Side chains at the interface between a nanobody and acylphosphatase

The target is acylphosphatase from Drosophilinae: MGIPDIRQLVTLDFEVYGHVQGLNLTKDTRDRCTKAGITGWVKNSKAGTIVGKMQGPKEEVEKMVTWLSSEGSPGCQIDRCELRNQGNLSRLDYKDFAIRF

The starting binder is a nanobody: QWQLVESGGGLVQAGGSLRLSCTASGRDFSNYIMGWYRQTAGNEREWVAFIFPGGKANYADSVKGRFTISRDNAKNTVYLQMNSLKPEDTAVYYCARIRGISRRGPPADYWGQGTPVTVSS

Modelled complex:
């Protein structure tokens, strides 16, 4: 084990615009976040976007934002990813990363 | 409320270098994605580069390999090192606080006044 991980935890809300629903984006987001130690949630919105909250190590959250902004799941056509409510955390508010309805 | 102030622009010959600086006077600078845009007369602003709070950088294809964005969170400052300048890089360069990420360039919610860069042949 060695030196404890003291990486800065961050929080943000995101909204992904484009042709993004019905293409496993919520499932792939959950799976990637879970592997990266990111907690929070994601769902399909009534406006046709994907929305959610991510909390976790700064570097891992930044990797997810990059993926959500450019690549996404196969078949997605991502126009943009908007970020809101960005901040620092001393602890995570969620136990896991879940798909919501 | 944020204010962004750019500096470092000027006249330079093709092949030359310039370093732009942008100082922010807002709270929580270290939490925000920061970026640079540029604009030529009669055209829309185009995205140049942006940098995450943790230092990960992203570049428009037209400047990759020639420009480097960096930040100093302790000084609330973001930089754009511009090398191998071409006449096509002539523009007013704007610092911005980034609100999101888009293929056509990230949308921004605060802008600086701009610093002009002229690259002569």
């Amino acid at each position: 084990m060695g030196i404890p991980d003291i990486r800065q935890l961050v929080t943000l809300d995101f909204e992904v615009y484009g042709h993004v629903q019905g293409l496993n984006l919520t499932k792939d987001t959950r799976d990637r976040c879970t592997k990266a130690g990111i907690t929070g949630w994601v769902k399909n919105s009534k406006a046709g976007t994907i929305v959610g909250k991510m909390q976790g190590p700064k570097e891992e959250v930044e990797k997810m934002v990059t993926w959500l902004s450019s690549e996404g799941s196969p078949g997605c056509q991502i126009d943009r990813c908007e970020l809101r409510n960005q901040g620092n955390l001393s602890r995570l508010d969620y136990k896991d990363f879940a798909i919501r309805f | 409320q944020w204010q962004l102030v750019e500096s470092g622009g000027g006249l330079v010959q093709a092949g030359g270098s310039l370093r732009l600086s942008c100082t922010a006077s807002g709270r929580d600078f270290s939490n925000y994605i920061m970026g640079w845009y540029r604009q030529t007369a009669g055209n829309e602003r185009e995205w140049v580069a942006f940098i995450f709070p943790g230092g990960k950088a992203n570049y428009a294809d037209s400047v990759k390999g020639r420009f480097t964005i960096s930040r100093d969170n302790a000084k609330n400052t973001v930089y754009l090192q511009m090398n191998s300048l071409k006449p096509e890089d002539t523009a007013v360069y704007y610092c911005a606080r980034i609100r999101g990420i888009s293929r056509r360039g990230p949308p921004a919610d605060y802008w600086g006044q701009g610093t002009p860069v002229t690259v002569s042949s």

The site spans a target helix that includes Lys58 to Ser69, a strand from Ile78 to Leu83, and a loop around Gly87. The nanobody's CDR1 meets the loop, CDR2 lies against the helix, and CDR3 pairs with the strand. Numbering is sequential along each chain and follows no antibody scheme.

All structures and effects on binding are computed estimates, untested by experiment. Each step mutates the parent sequence, meaning the best nanobody so far, and only an improvement replaces it.

The first step is Ser102Gln in CDR3, where serine rests against target Arg80 and hydrogen-bonds to the backbone of target Asp79. The mutation is predicted to be harmful. The variant has no reliable modeled pose, though one possibility is that glutamine is too long to fit beside the strand.

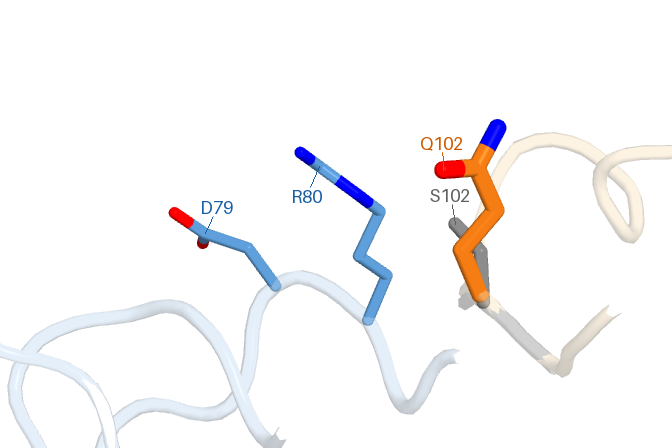
Ser102Gln is shown with the old side chain in gray, the new one in orange, and target Asp79 and Arg80 in blue. Each close-up shows one of several predicted models, with close polar atoms joined by dashes; some don't hold up in repeat predictions, and the text doesn't count them.

Phe52Asn replaces a CDR2 ring that lies against Glu62 and Val65 of the target helix. This is predicted to diminish binding. The new contacts are uncertain, but a small polar amide probably cannot cover the valine and the glutamate's carbon chain as the ring does.

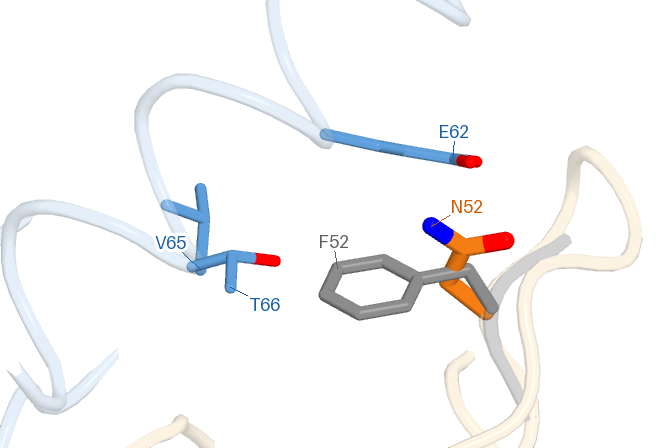
Phe52Asn is overlaid on the parent pose beside target Glu62, Val65 and Thr66.

Ile101Val shortens a CDR3 residue that touches target Ser69 and shares a backbone hydrogen bond with target Cys81. The change is predicted to be harmless, with no gain, so isoleucine stays. Valine keeps both contacts, suggesting that either branched, nonpolar side chain is sufficient.

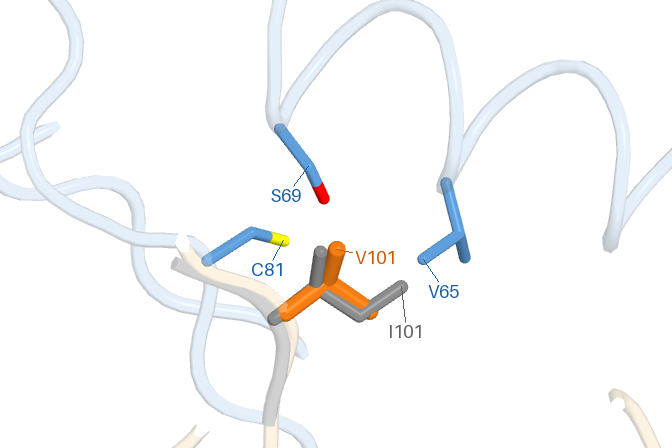
Ile101Val appears with target Val65, Ser69 and Cys81.

Phe52Glu puts an acid in place of the ring covering target Glu62 and Val65. It is predicted to be harmful. No dependable pose emerges, but the loss of nonpolar surface is again a likely cause, perhaps with added repulsion from target Glu62.

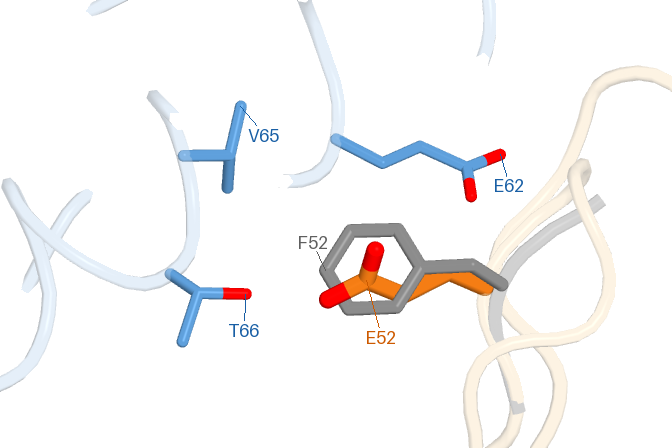
Phe52Glu is laid onto the parent pose near target Glu62, Val65 and Thr66.

Asn31His + Phe52Ser alters two loops. In CDR1, Asn31 touches target Gly87 and hydrogen-bonds to target Asn88, while binder Phe52 sits on the helix. Together the mutations are predicted to diminish binding. The variant cannot be placed with confidence. Losing the ring could be explanation enough, but the histidine's share is unknown.

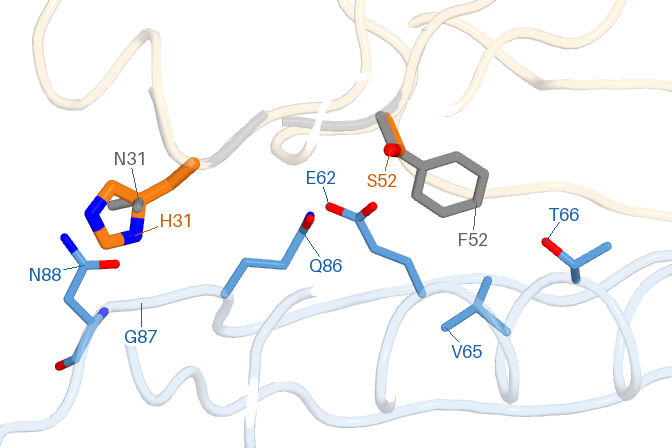
Asn31His + Phe52Ser is overlaid on the parent pose, with target Glu62, Val65, Gly87 and Asn88.

Ile101Thr returns to the residue touching target Ser69 and paired with target Cys81. The predicted effect is harmful, and the pose is unresolved. Threonine has nearly the shape of the tolerated valine, with a hydroxyl replacing a methyl, so polarity is the likely problem.

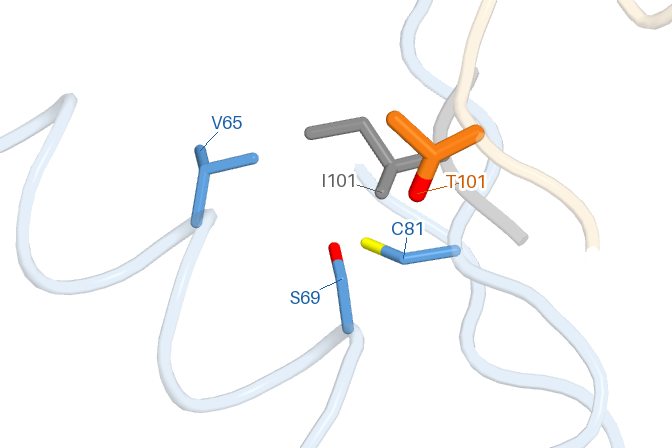
Ile101Thr is superimposed on the parent pose by target Val65, Ser69 and Cys81.

Lys56His changes a CDR2 residue that only grazes target Thr66. It is predicted to leave binding about the same and is not kept. Histidine settles against target Lys63, while binder Ser102 loses its hydrogen bond to target Asp79. These changes may offset each other, or both may matter little.

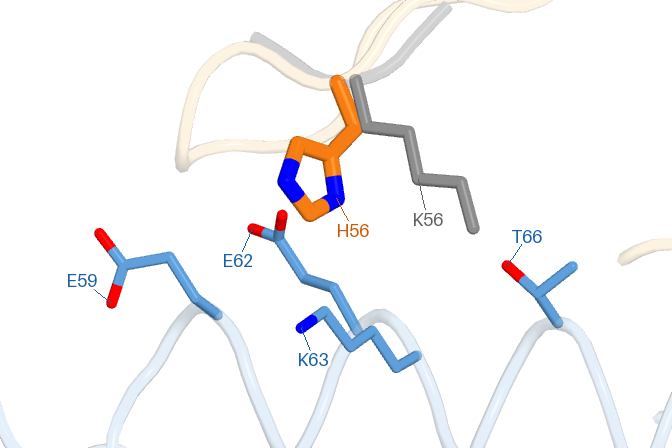
Lys56His is shown among target Glu59, Glu62, Lys63 and Thr66.

Pro53Asn + Ser102Glu replaces a CDR2 proline resting on target Lys58 and the serine beside target Asp79 and Arg80. This pair is predicted to be harmful. Without a trustworthy pose, the cause stays open: CDR2 may lose useful rigidity, or glutamate, like glutamine, may be too long for position 102.

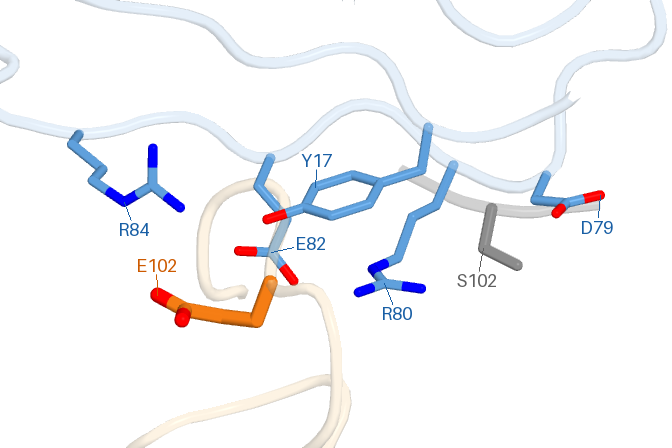
Ser102Glu is overlaid on the parent pose near target Asp79, Arg80 and Glu82.

Arg99Tyr removes a CDR3 arginine that forms a salt bridge with target Glu82 and a backbone hydrogen bond with target Leu83. The mutation is predicted to boost binding greatly, and it enters the parent sequence. Tyrosine keeps the backbone bond and lies against Glu82, while binder Asn31 gains contact with target Gln86. An exposed salt bridge competes with water, so a rigid ring covering the strand may be worth more than the charge pair.

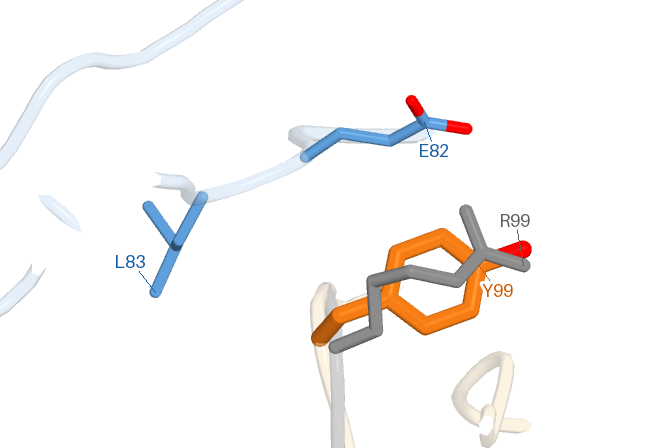
Arg99Tyr appears beside target Glu82 and Leu83.

Asn31Glu changes the residue that now touches target Gln86 and Gly87 and hydrogen-bonds to target Asn88. Predicted binding diminishes sharply. The modeling settles on no clear arrangement, but a longer, charged side chain may be hard to accommodate so close to the target loop.

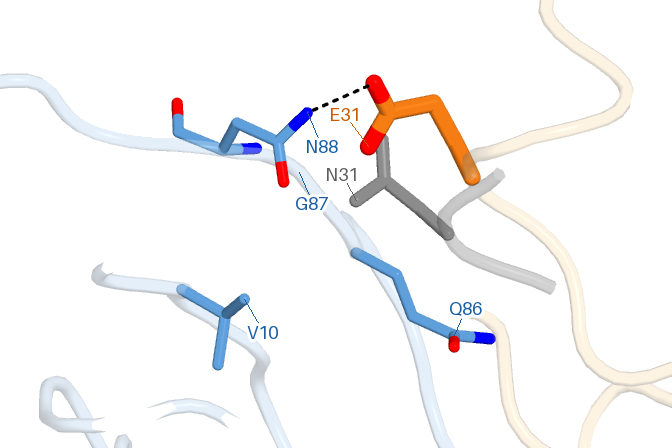
Asn31Glu is shown with target Val10, Gln86, Gly87 and Asn88.

Gly54Ser adds a side chain in CDR2, where glycine hydrogen-bonds through its backbone to target Glu62. This is predicted to be very helpful, and serine joins Tyr99 in the parent sequence. The backbone bond remains, and the hydroxyl makes its own hydrogen bond to Glu62. Serine also meets target Lys58, which binder Pro53 no longer touches. The gain plausibly comes from a small donor well placed for the carboxylate.

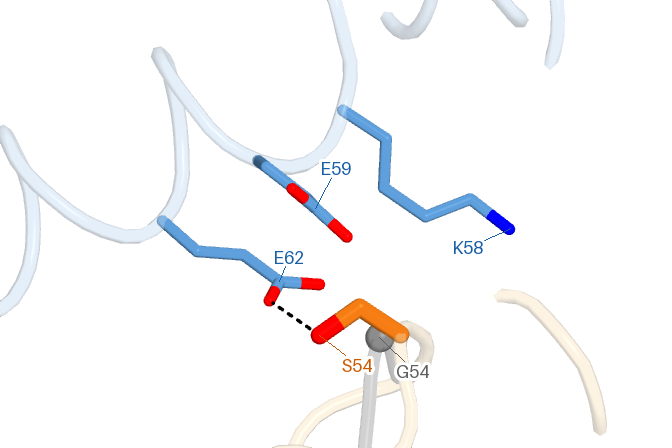
Gly54Ser is drawn with target Lys58, Glu59 and Glu62.

Phe52His + Ile101Ser replaces the ring, which in this parent rests on target Glu62, and the isoleucine at target Ser69 and Cys81. The combination is predicted to be very harmful, and no reliable pose results. Both positions become more polar, in line with their earlier losses, although the blame cannot be divided.

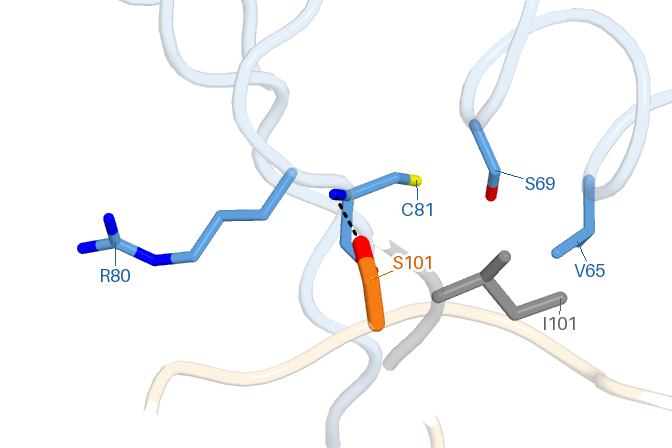
Ile101Ser is shown near target Val65, Ser69, Arg80 and Cys81.

Ser30Glu alters a CDR1 residue with no consistent target contact. It is predicted to be harmless, and the parent sequence is unchanged. Glutamate only brushes target Asn88, so its charge probably stays in water, unlike that of a glutamate at position 31.

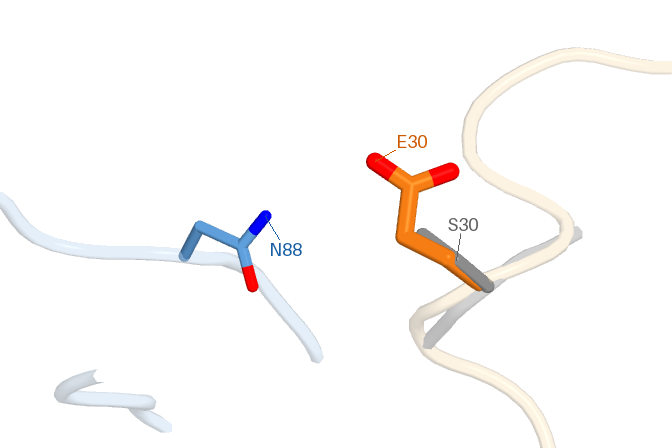
Ser30Glu appears with target Asn88.

Ser54Arg exchanges the serine that touches target Lys58 and hydrogen-bonds to target Glu62. The step is predicted to diminish binding severely. Arginine keeps the backbone bond, lies along target Lys58, Glu59 and Glu62, and forms a salt bridge with Glu59. Elsewhere, the backbone of binder Ser30 bonds to target Lys58, and binder Asn31 loses target Gln86. The added contacts apparently do not repay the lost hydroxyl bond and the cost of confining a long side chain.

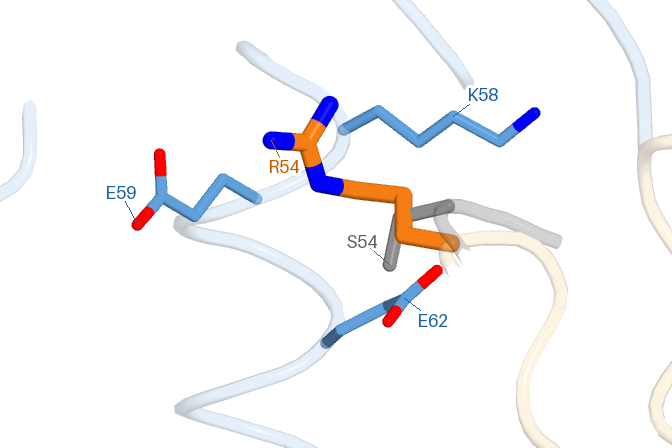
Ser54Arg is shown against target Lys58, Glu59 and Glu62.

Asp28Gly removes a CDR1 side chain that makes no lasting contact with the target. Predicted binding is essentially unchanged, so the parent sequence stands. Glycine makes no stable contact either, which probably explains the tolerance, although binder Pro53 regains target Lys58.

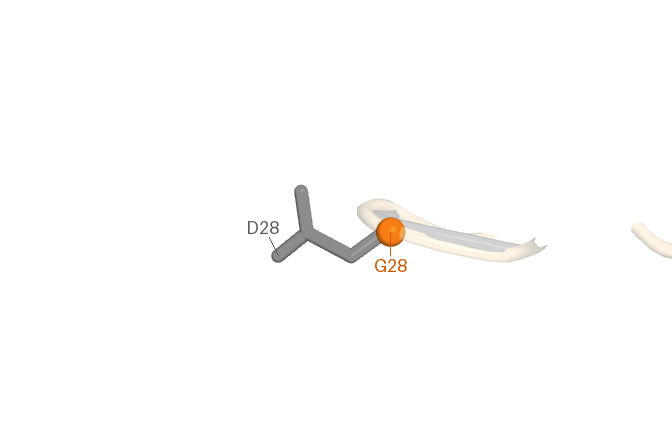
Asp28Gly is shown with no target residue near enough to draw.

Asn31Tyr + Tyr32Leu changes neighbors facing the target loop, where asparagine contacts target Gln86, Gly87 and Asn88, and tyrosine touches Gln86. The pair is predicted to be strongly harmful. The new side chains touch the same residues, but position 31 loses its hydrogen bond to Asn88, and binder Ser30 makes one instead. Binder Tyr99 also comes off target Glu82. Extra bulk at 31 or the missing ring at 32 could be disturbing the fit.

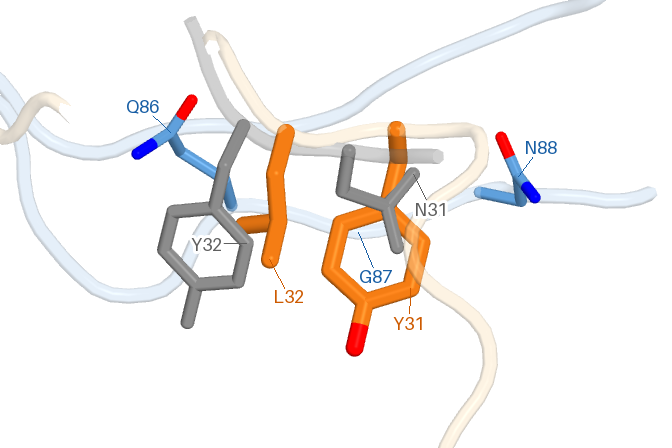
Asn31Tyr + Tyr32Leu is drawn beside target Gln86, Gly87 and Asn88.

Asn31Thr replaces that same asparagine, the hydrogen-bond partner of target Asn88, on its own. This is predicted to be harmless and is not carried forward. Threonine still touches target Gln86 and Gly87, binder Ser30 takes over the bond to Asn88, and binder Pro53 meets target Lys58. A compact, uncharged side chain seems to matter more here than the particular hydrogen bond.

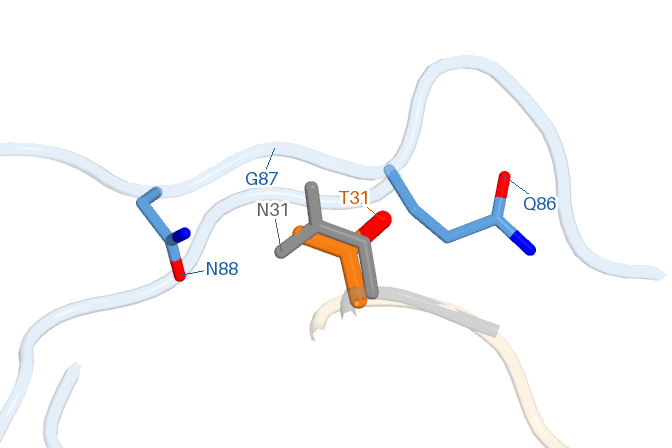
Asn31Thr appears with target Gln86, Gly87 and Asn88.

Asp28Gly + Pro107Leu changes a CDR1 residue and a CDR3 residue, neither in steady contact with the target. The step is predicted to be helpful, and both mutations enter the parent sequence. Leucine reaches target Arg80, while glycine still has no partner. Binder Pro53 regains target Lys58, and binder Ser102 loses its bond to target Asp79. Since Asp28Gly alone is neutral, leucine probably supplies the gain, perhaps by covering the arginine's carbon chain.

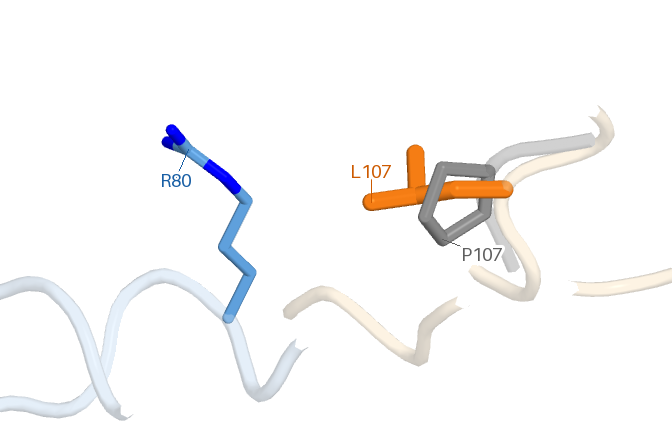
Pro107Leu is shown next to target Arg80.

Gly100Pro replaces a CDR3 glycine that only skims target Cys81 and Glu82. It is predicted to diminish binding greatly. The nanobody shifts: its Pro100 and Tyr99 lie against target Leu83, and its Asn31 loses hold of the target loop. Proline's restricted backbone probably does not suit a position between two residues that pair with the target strand.

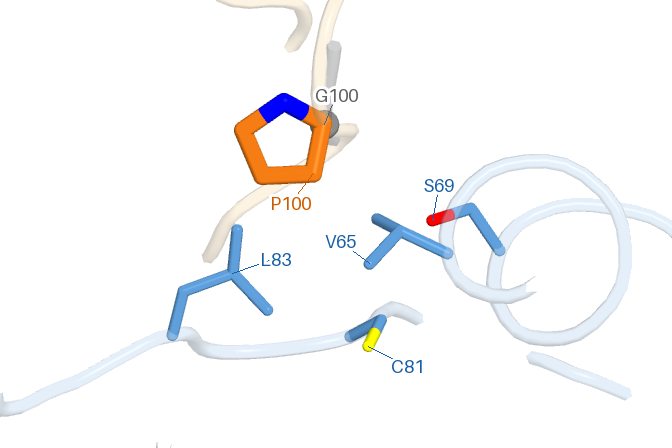
Gly100Pro is shown with the parent laid onto the new pose, near target Val65, Ser69, Cys81 and Leu83.

The best design overall carries Asp28Gly + Gly54Ser + Arg99Tyr + Pro107Leu. It is predicted to bind far better than the start, and its interface is modeled with confidence.

Its sequence is: QWQLVESGGGLVQAGGSLRLSCTASGRGFSNYIMGWYRQTAGNEREWVAFIFPSGKANYADSVKGRFTISRDNAKNTVYLQMNSLKPEDTAVYYCARIYGISRRGPLADYWGQGTPVTVSS

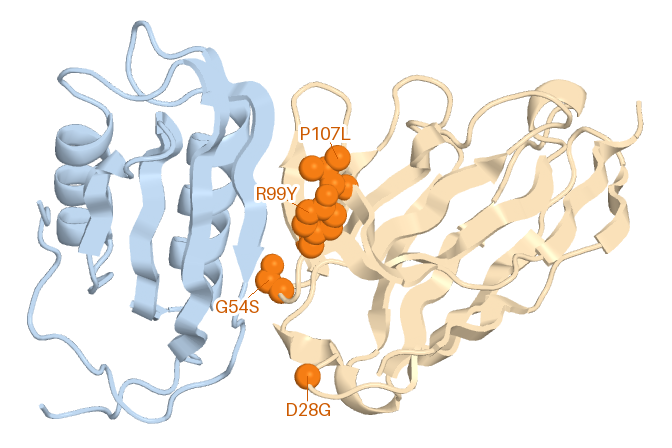
The final complex shows the target in pale blue and the binder in pale orange, with side chains that differ from the start as orange spheres.

Along the target strand, the predictions favor a CDR3 whose residues 99, 101 and 103 pair backbone to backbone with target Leu83, Cys81 and Asp79. They favor tyrosine at 99 over target Glu82, isoleucine or valine at 101, and a small serine at 102 with leucine at 107 against target Arg80. Binder Arg103 forms a salt bridge with target Asp79, though no step varies it.

On the target helix, the predictions favor phenylalanine at binder position 52 and serine at 54, which respectively cover and hydrogen-bond to target Glu62. At the target loop, they favor asparagine or threonine at binder position 31, with Tyr32 alongside. Binder positions 28, 30 and 56 tolerate the changes tried. The choices to avoid, by these predictions, are polar replacements at 52 or 101, long side chains at 31, 54 or 102, and proline at 100.